# Substitutions in a minibinder against an SIS domain-containing protein

The target was an SIS domain-containing protein from unclassified Elusimicrobiota.

Target sequence: MEEAQRTGRFVWVCGNGGSAATSAHVGCDFGKTAAKAGAKPLKAVSLSDNTAFMTAVGNDLSFEETFSRQLENVVAAGDVVVLITGSGNSPNLLKAAKLSRGRGAKVIGLLGFDGGRLKAMCDESLLIPSDQYGVIEDMHMSVAHILTFYLKQKKT

Starting minibinder: SLEGLDFIEQVLQIMKDFLKNDKATDEELKALRADILGVVVVMKKKIEVYSPKKQKMIRESVFKLIKRGFEYLFKNN

In silico complex, binder last:
Amino acid sequence: MEEAQRTGRFVWVCGNGGSAATSAHVGCDFGKTAAKAGAKPLKAVSLSDNTAFMTAVGNDLSFEETFSRQLENVVAAGDVVVLITGSGNSPNLLKAAKLSRGRGAKVIGLLGFDGGRLKAMCDESLLIPSDQYGVIEDMHMSVAHILTFYLKQKKT
Amino acid sequence: SLEGLDFIEQVLQIMKDFLKNDKATDEELKALRADILGVVVVMKKKIEVYSPKKQKMIRESVFKLIKRGFEYLFKNN
């Protein structure tokens, strides 16, 4: 019933540090484009953006729960969860992947270096094989821009 | 095979396949091609520090990410 009442799938985006900035940019670009027309919206939300939640969970519980605690009450089967990281070893992203897959969401990792532990935990692991965070982050953002170009042209 | 096409045209073809129900005009497709080119130029400059083999690996990874992004985000509209 809950899923039948939703107008579309959610895309949850998570990242730390520079990848938190990438996550916020993606959420803005995808969300703004979806609000433009009367077409089925692409509901994209960055979970890196809620500073109050991130700091409260980090201070009161643990930083490794910062994304999983947000996803726990909102992620549904059929949702997409995008995890953005260079190293692939951040504990809060590992926990987010495990919880989200357990809830029937598709987990996509945007990775760098060797992909770390996250590589094997995603339904799709898309690795930029670079040893420089700047290159990794620029490639991730370039892909996001290309996907946004499509959204700009999609009609209602 | 997609290997026989320029990177920009391969990306544009994926976009066209997903736009078929929303049919884009020739001018809209031209604008998309120009936008894609702008991003591709920046990406190519960023990876020039690597060997030609590494550059190819990165480009192939980027293309795969684009293709899977379309599949996971835009399949079913």
């Amino acid at each position: 019933m809950e899923e039948a009442q939703r107008t579309g799938r959610f895309v949850w985006v998570c990242g730390n540090g520079g990848s938190a900035a990438t996550s916020a940019h993606v959420g803005c670009d995808f969300g703004k484009t979806a609000a433009k027309a009367g077409a089925k919206p692409l509901k994209a939300v960055s979970l890196s953006d809620n500073t109050a939640f991130m700091t409260a969970v980090g201070n009161d519980l643990s930083f490794e729960e910062t994304f999983s605690r947000q996803l726990e009450n909102v992620v549904a089967a059929g949702d997409v969860v995008v995890l953005i990281t260079g190293s692939g070893n951040s504990p809060n992203l590992l926990k987010a992947a495990k919880l989200s897959r357990g809830r029937g969401a598709k987990v996509i990792g945007l990775l760098g270096f060797d992909g770390g532990r996250l590589k094997a935990m995603c339904d799709e692991s898309l690795l930029i094989p670079s040893d420089q965070y700047g290159v990794i982050e620029d490639m991730h953002m370039s892909v996001a821009h290309i996907l946004t170009f499509y959204l700009k042209q999609k009609k209602t | 095979s997609l290997e026989g096409l320029d990177f920009i045209e391969q990306v544009l073809q994926i976009m066209k396949d997903f736009l078929k129900n929303d049919k884009a005009t020739d001018e809209e497709l031209k604008a998309l091609r120009a936008d894609i080119l702008g991003v591709v130029v920046v990406m190519k400059k960023k990876i020039e520090v690597y060997s030609p083999k590494k550059q190819k690996m990165i480009r192939e990874s980027v293309f795969k990410l684009i293709k899977r992004g379309f599949e996971y985000l835009f399949k079913n509209n």

Nothing was tested in the laboratory; all structures and effects on binding are a model's predictions.

## Candidate 1: M43Y/M57L

M43Y/M57L brought a large predicted loss relative to the starting design. Met43, in the binder's second helix, had packed against target Met139 and Ser142, while Met57, in the third, had rested on target Pro129. The candidate could not be placed with confidence, so its new contacts were unknown. A rigid tyrosine may have fitted poorly where methionine could bend, but either substitution could have been responsible.

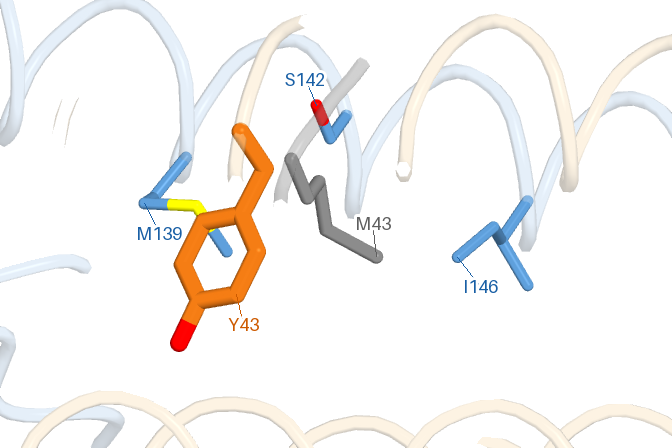
M43Y near target Met139, Ser142 and Ile146, with the old side chain in gray, the new one in orange and target residues in blue. These views use one predicted model apiece and draw its polar contacts as dashes; some don't hold up in repeat predictions, and the text doesn't count them.

## Candidate 2: K54E/L73I

K54E/L73I was predicted to be strongly deleterious. In the binder's third helix, Lys54 had hydrogen-bonded to the backbone of target Pro129, and Leu73 had sat against target Val11, Phe30 and Val80. Glutamate cannot normally donate a hydrogen bond as lysine does, and isoleucine branches closer to the backbone than leucine. Either might have mattered, though no reliable pose emerged to distinguish them.

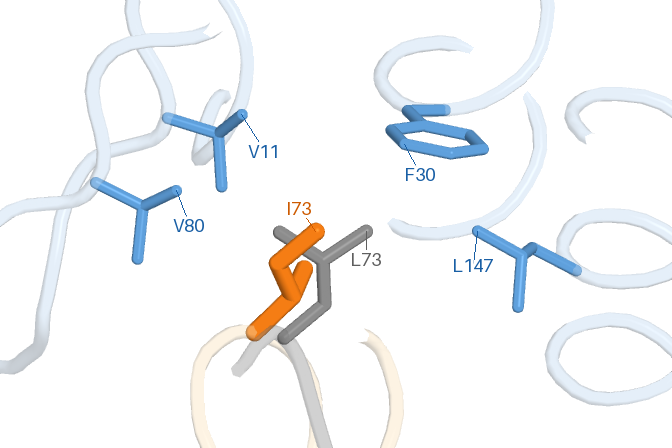
L73I beside target Val11, Phe30, Val80 and Leu147.

## Candidate 3: K46A/L65F

With K46A/L65F, predicted binding was reduced. Binder Lys46, in the second helix, had lain along target Val135 and Met139 and formed a salt bridge with Asp138; alanine only grazed the first two. In the third helix, Phe65 kept leucine's contacts with target Leu110, Leu126 and Val143 and added Ile108 and Ser125. Binder Tyr50 also lost its hold on target Asp131 and Val135. Thinner packing around position 46 may have outweighed the ring's wider reach.

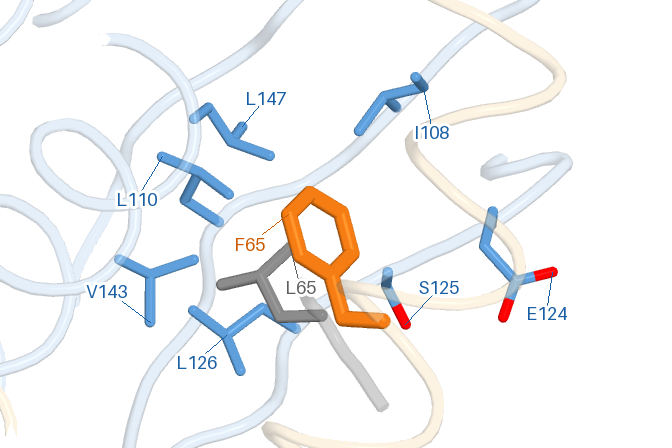
L65F among target Ile108, Leu110, Leu126, Val143 and their neighbors.

## Candidate 4: V11T/E28R/L32F

A large predicted loss followed V11T/E28R/L32F. Val11, in the binder's first helix, had only brushed target Ile146. In the second helix, Glu28 had paired with target Lys155, and Leu32 had packed on target Phe149 and Gln153. Arginine would put a positive charge near that lysine, a plausible cost, but the candidate's position on the target was too uncertain to show this.

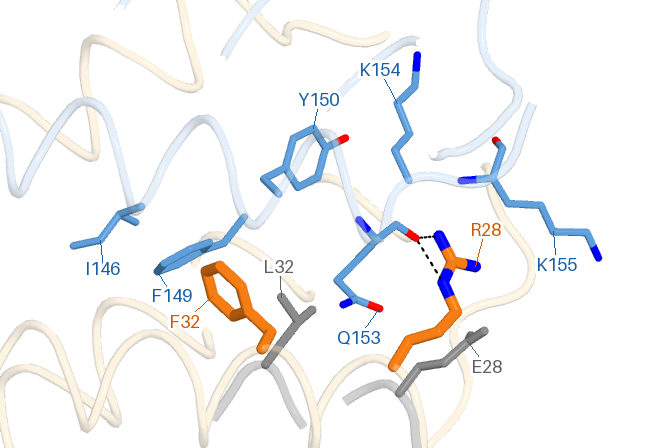
L32F and E28R near target Phe149, Tyr150, Gln153 and Lys155.

## Candidate 5: F74T/N76R

Predicted binding was sharply reduced by F74T/N76R. Phe74, at the end of the binder's third helix, had touched target Leu147, Tyr150 and Leu151, whereas threonine reached only Tyr150. In the binder's tail, Asn76 had scarcely met target Lys40, and its replacement arginine sat close to target Arg9. Binder Arg68 also came near target Lys106. Repulsion between like charges, or a polar threonine on a hydrophobic patch, could have explained the result.

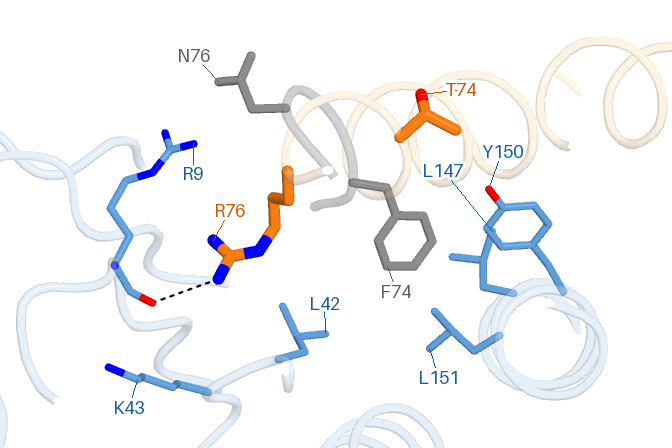
F74T and N76R with target Arg9, Leu147, Tyr150 and Leu151.

## Candidate 6: Y50K/K54E/V62I

Y50K/K54E/V62I was predicted to be highly deleterious. Tyr50, in a binder loop, had hydrogen-bonded to target Ser130 and Asp131 and packed on Val135, while binder Val62 had touched target Met139. The substitutions removed both the tyrosine ring and the Lys54 donor to the target's Pro129 backbone, perhaps loosening the grip on that target loop. Without a trustworthy pose, this remained an inference.

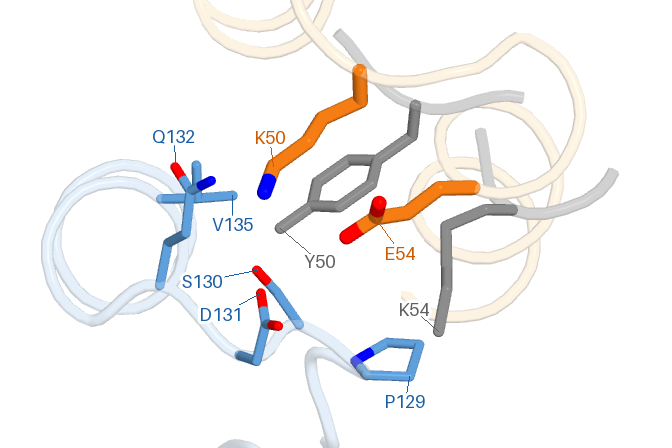
Y50K and K54E beside target Pro129, Ser130, Asp131, Gln132 and Val135.

## Candidate 7: F70L/L73M

F70L/L73M gave a predicted loss. In the binder's third helix, Leu70 still touched target Leu147 and Tyr150, as phenylalanine had. Met73 kept target Phe30 but exchanged Val11 and Val80 for Leu147, Tyr150 and Leu151. Binder Phe18 also lost its backbone hydrogen bond to target Tyr150. Both replacements were hydrophobic, which suggested that shape mattered here too, although neither was tested alone.

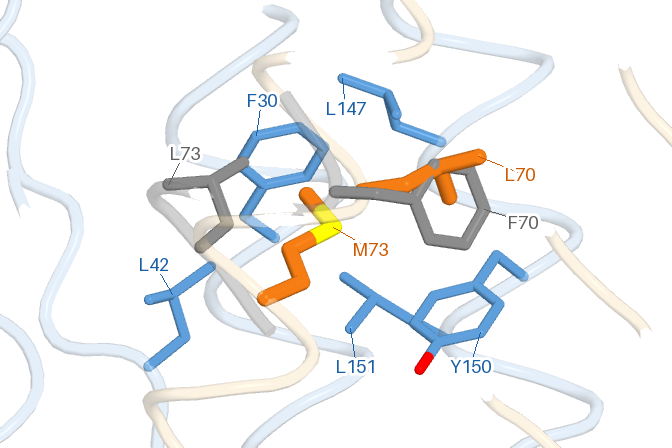
L73M and F70L near target Phe30, Leu147, Tyr150 and Leu151, with the old binder laid onto the new pose.

## Candidate 8: S61R/R68K/L73S

For S61R/R68K/L73S, the predicted loss was large. Along the binder's third helix, Ser61 had hydrogen-bonded to the backbone of target Leu127, and Arg68 had formed a salt bridge with target Glu124. Lysine preserved the charge at 68, but arginine may have crowded position 61, and serine at 73 offered little to the hydrophobic target residues that leucine had covered. The model found no dependable placement against which to check these ideas.

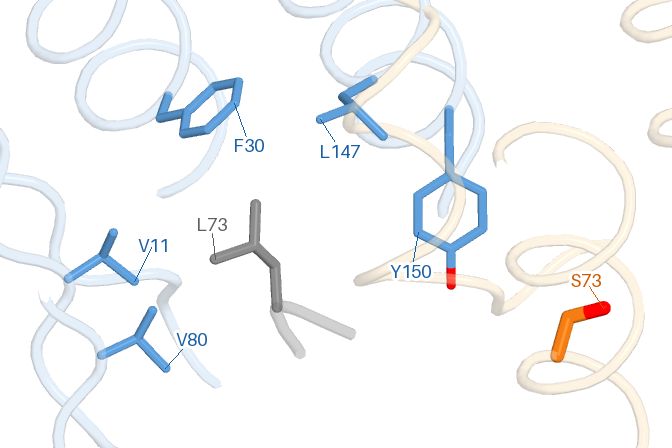
L73S near target Val11, Phe30 and Val80, with the variant laid onto the earlier design's pose.

## Candidate 9: F18Q/L65F/F70Y

F18Q/L65F/F70Y was predicted to be about neutral. Gln18, in the binder's first helix, still packed on target Tyr150 but lacked the backbone hydrogen bond Phe18 had made to it. Phe65 again extended to target Ile108 and Ser125, while Tyr70 gave up target Leu147 and gained a hydrogen bond to Tyr150. Binder Asp35 acquired a salt bridge with target Lys152, but binder Leu19, Leu32 and Val39 each shed some packing. These changes may have canceled out, and the starting design remained the running best.

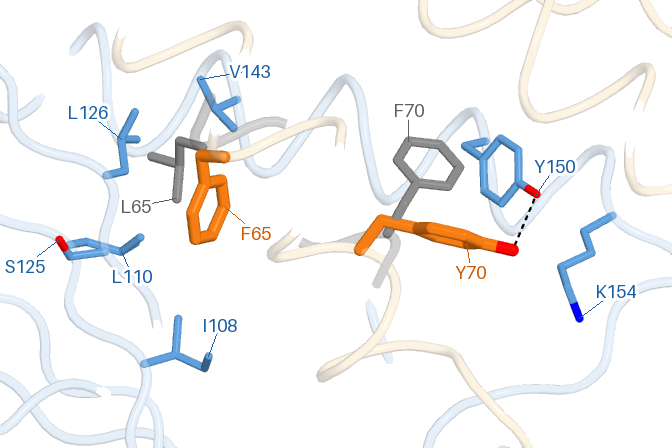
L65F and F70Y with target Ile108, Leu110, Leu126, Val143 and Tyr150.

## Candidate 10: M15V/D22M/M43L

Predicted binding was greatly reduced with M15V/D22M/M43L. In the binder's first helix, Met15 had reached target Ile146 and Tyr150, and Asp22 had lain against target Lys155. The candidate removed that acid and replaced both Met15 and Met43 with shorter, branched residues. These may have followed the target's helical surface less well, though the modelled complex was too uncertain to tell.

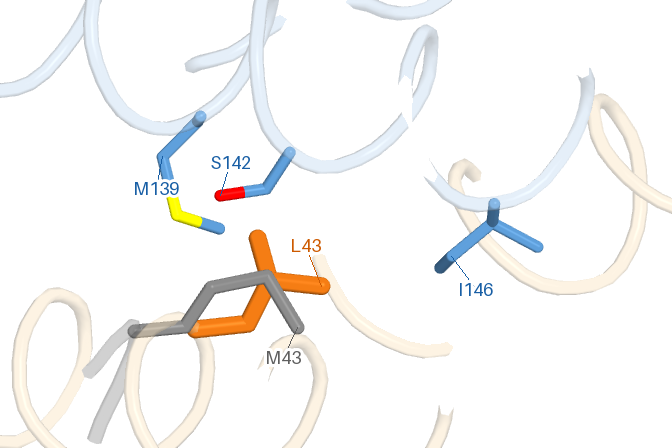
M43L next to target Met139, Ser142 and Ile146.

## Candidate 11: F18R/V49Q

F18R/V49Q was predicted to be beneficial. Binder Arg18 packed on target Tyr150, as phenylalanine had, but without the backbone hydrogen bond. At the end of the binder's second helix, Val49 had barely reached target Gln132, whereas the longer, polar Gln49 hydrogen-bonded to it. Neighboring Tyr50 lost its packing on target Ser130. The new bond may have helped, as might arginine's ability to lie against an aromatic ring. Both substitutions were carried forward in the new running best.

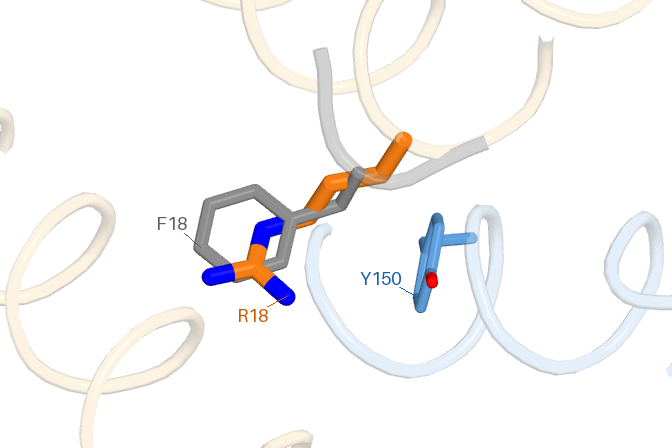
F18R against target Tyr150.

## Candidate 12: E28P/V62I

Against the updated running best, E28P/V62I produced a predicted loss. Binder Pro28 touched target Gln153 in place of glutamate's salt bridge with Lys155, and binder Asp22 lost a hydrogen bond to that lysine's backbone. In the third helix, Ile62 contacted target Leu126 and Val143 instead of Met139. Weaker polar contacts at the target's C-terminal end were one possible cause, and the shifted packing at 62 was another.

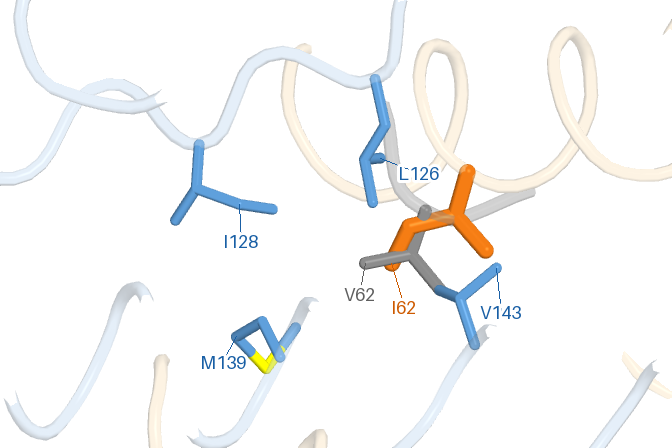
V62I among target Leu126, Ile128, Met139 and Val143.

## Candidate 13: L19E/A24S/I47V

L19E/A24S/I47V was predicted to be severely deleterious. Leu19, in the binder's first helix, had packed on target Tyr150, Gln153 and Lys154, while glutamate retained only Tyr150. Binder loop residue 24 stayed peripheral, grazing target Gln153 instead of Lys155, and Val47 kept isoleucine's contact with target Met139. Binder Met15 lost target Ile146. A charge in place of leucine may have unsettled the first helix, but the contacts did not clearly account for so large an effect.

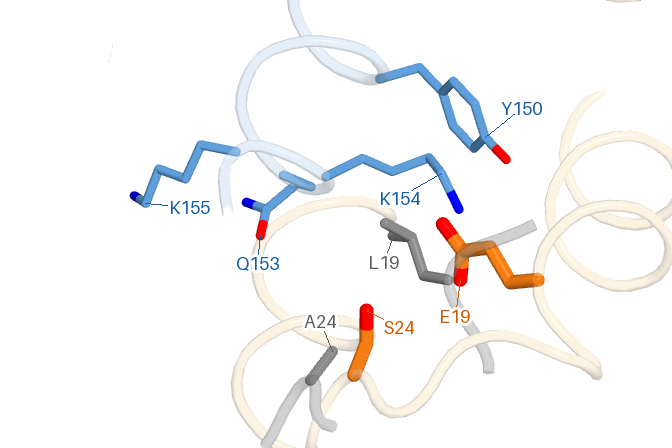
L19E and A24S near target Tyr150, Gln153, Lys154 and Lys155.

## Candidate 14: L19I/M43F/I58E

L19I/M43F/I58E led to a large predicted loss. Ile58, in the binder's third helix, had packed on target Pro129 and Met139, a nonpolar setting unlikely to suit glutamate. The candidate also changed the branching at binder position 19 and placed a ring at 43, where methionine had met target Met139 and Ser142. It yielded no convincing pose, leaving the cause unresolved.

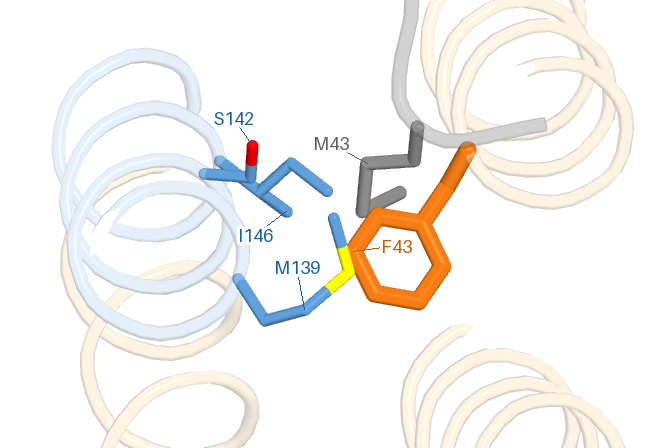
M43F near target Met139, Ser142 and Ile146, with the variant laid onto the earlier design's pose.

## Candidate 15: K46R/Q49V/Y72H

Predicted binding was reduced by K46R/Q49V/Y72H. Binder Arg46 preserved the salt bridge with target Asp138 but lost Met139, as did binder Ile58 and Val62. Restoring valine at 49 removed the hydrogen bond to target Gln132. In the third helix, Tyr72 had packed on target Lys106, Ile108 and Glu124 and hydrogen-bonded to the last, whereas the smaller histidine reached only Lys106. Any of these lost contacts could have contributed.

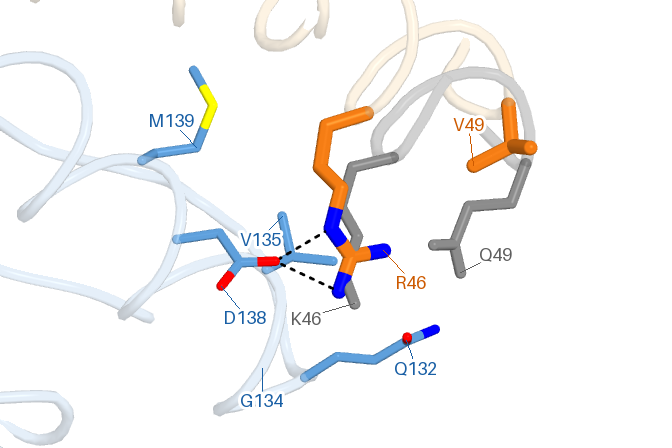
K46R and Q49V beside target Gln132, Val135, Asp138 and Met139.

## Candidate 16: K46I/L65F/F74I

With K46I/L65F/F74I, predicted binding was improved. Binder Ile46 gave up the salt bridge with target Asp138 but packed on Val135 and Met139, which alanine had only grazed. Phe65 once more added target Ile108 and Ser125 to leucine's contacts. Ile74 kept only target Tyr150, losing Leu42, Leu147 and Leu151. Elsewhere, binder Asp22 hydrogen-bonded to target Tyr150 instead of Lys155, and binder Asp35 paired with target Lys152.

L65F had also appeared in deleterious and neutral predictions, so it could not take the credit alone. Fuller hydrophobic packing at 65, with packing retained at 46, was a plausible explanation. All three substitutions were carried forward.

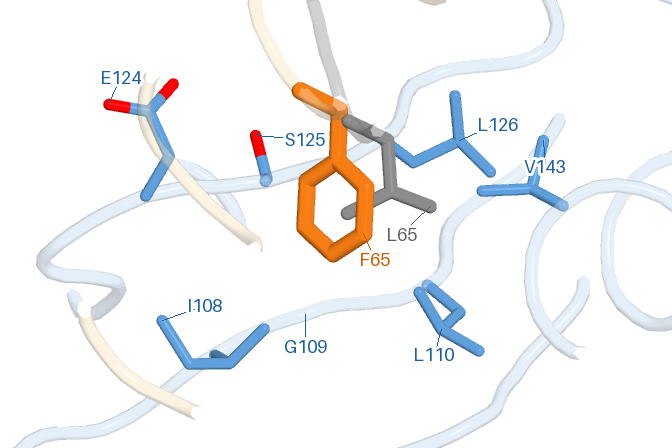
L65F against target Ile108, Leu110, Ser125, Leu126 and Val143.

## The final design and what the predictions favor

Candidate 16 was the overall best. It carried F18R/K46I/V49Q/L65F/F74I, had a confidently modelled interface and showed a large predicted gain over the starting design.

Final sequence: SLEGLDFIEQVLQIMKDRLKNDKATDEELKALRADILGVVVVMKKIIEQYSPKKQKMIRESVFKFIKRGFEYLIKNN

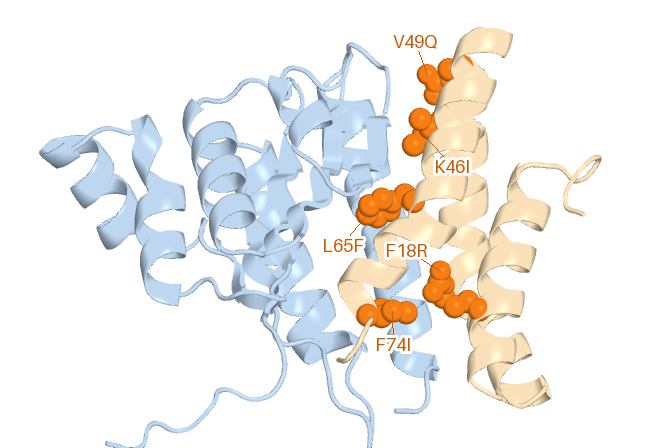
The final complex, with the target in pale blue, the binder in pale orange and side chains that differ from the start as orange spheres.

The predictions favored hydrophobic coverage of the target's helical face from Val135 to Tyr150, supplied by binder Met15, Leu19, Leu32, Met43, Ile46, Ile47 and Phe70. Phe65 extended that coverage onto the target's strands at Ile108, Leu110 and Leu126, with Tyr72 and Leu73 nearby. Position 46 appeared to need enough bulk to reach Val135 and Met139 more than it needed a charge, and positions 18 and 74 could do without aromatic rings.

Around this core, the predictions favored matched polar groups: binder Tyr50, Lys54 and Ser61 as hydrogen-bond partners for the target's Leu127 to Gln132 stretch, Lys64 and Arg68 opposite target Glu124, and Glu28 and Asp35 opposite target Lys155 and Lys152. Gln49 was retained, although its hydrogen bond was not seen in the final interface.

Because substitutions always came in groups, the warnings were tentative. The predictions disfavored candidates that replaced binder Met43 or Leu73, put glutamate at 19, 54 or 58, removed the acid at 28, or brought a positive side chain near target Arg9.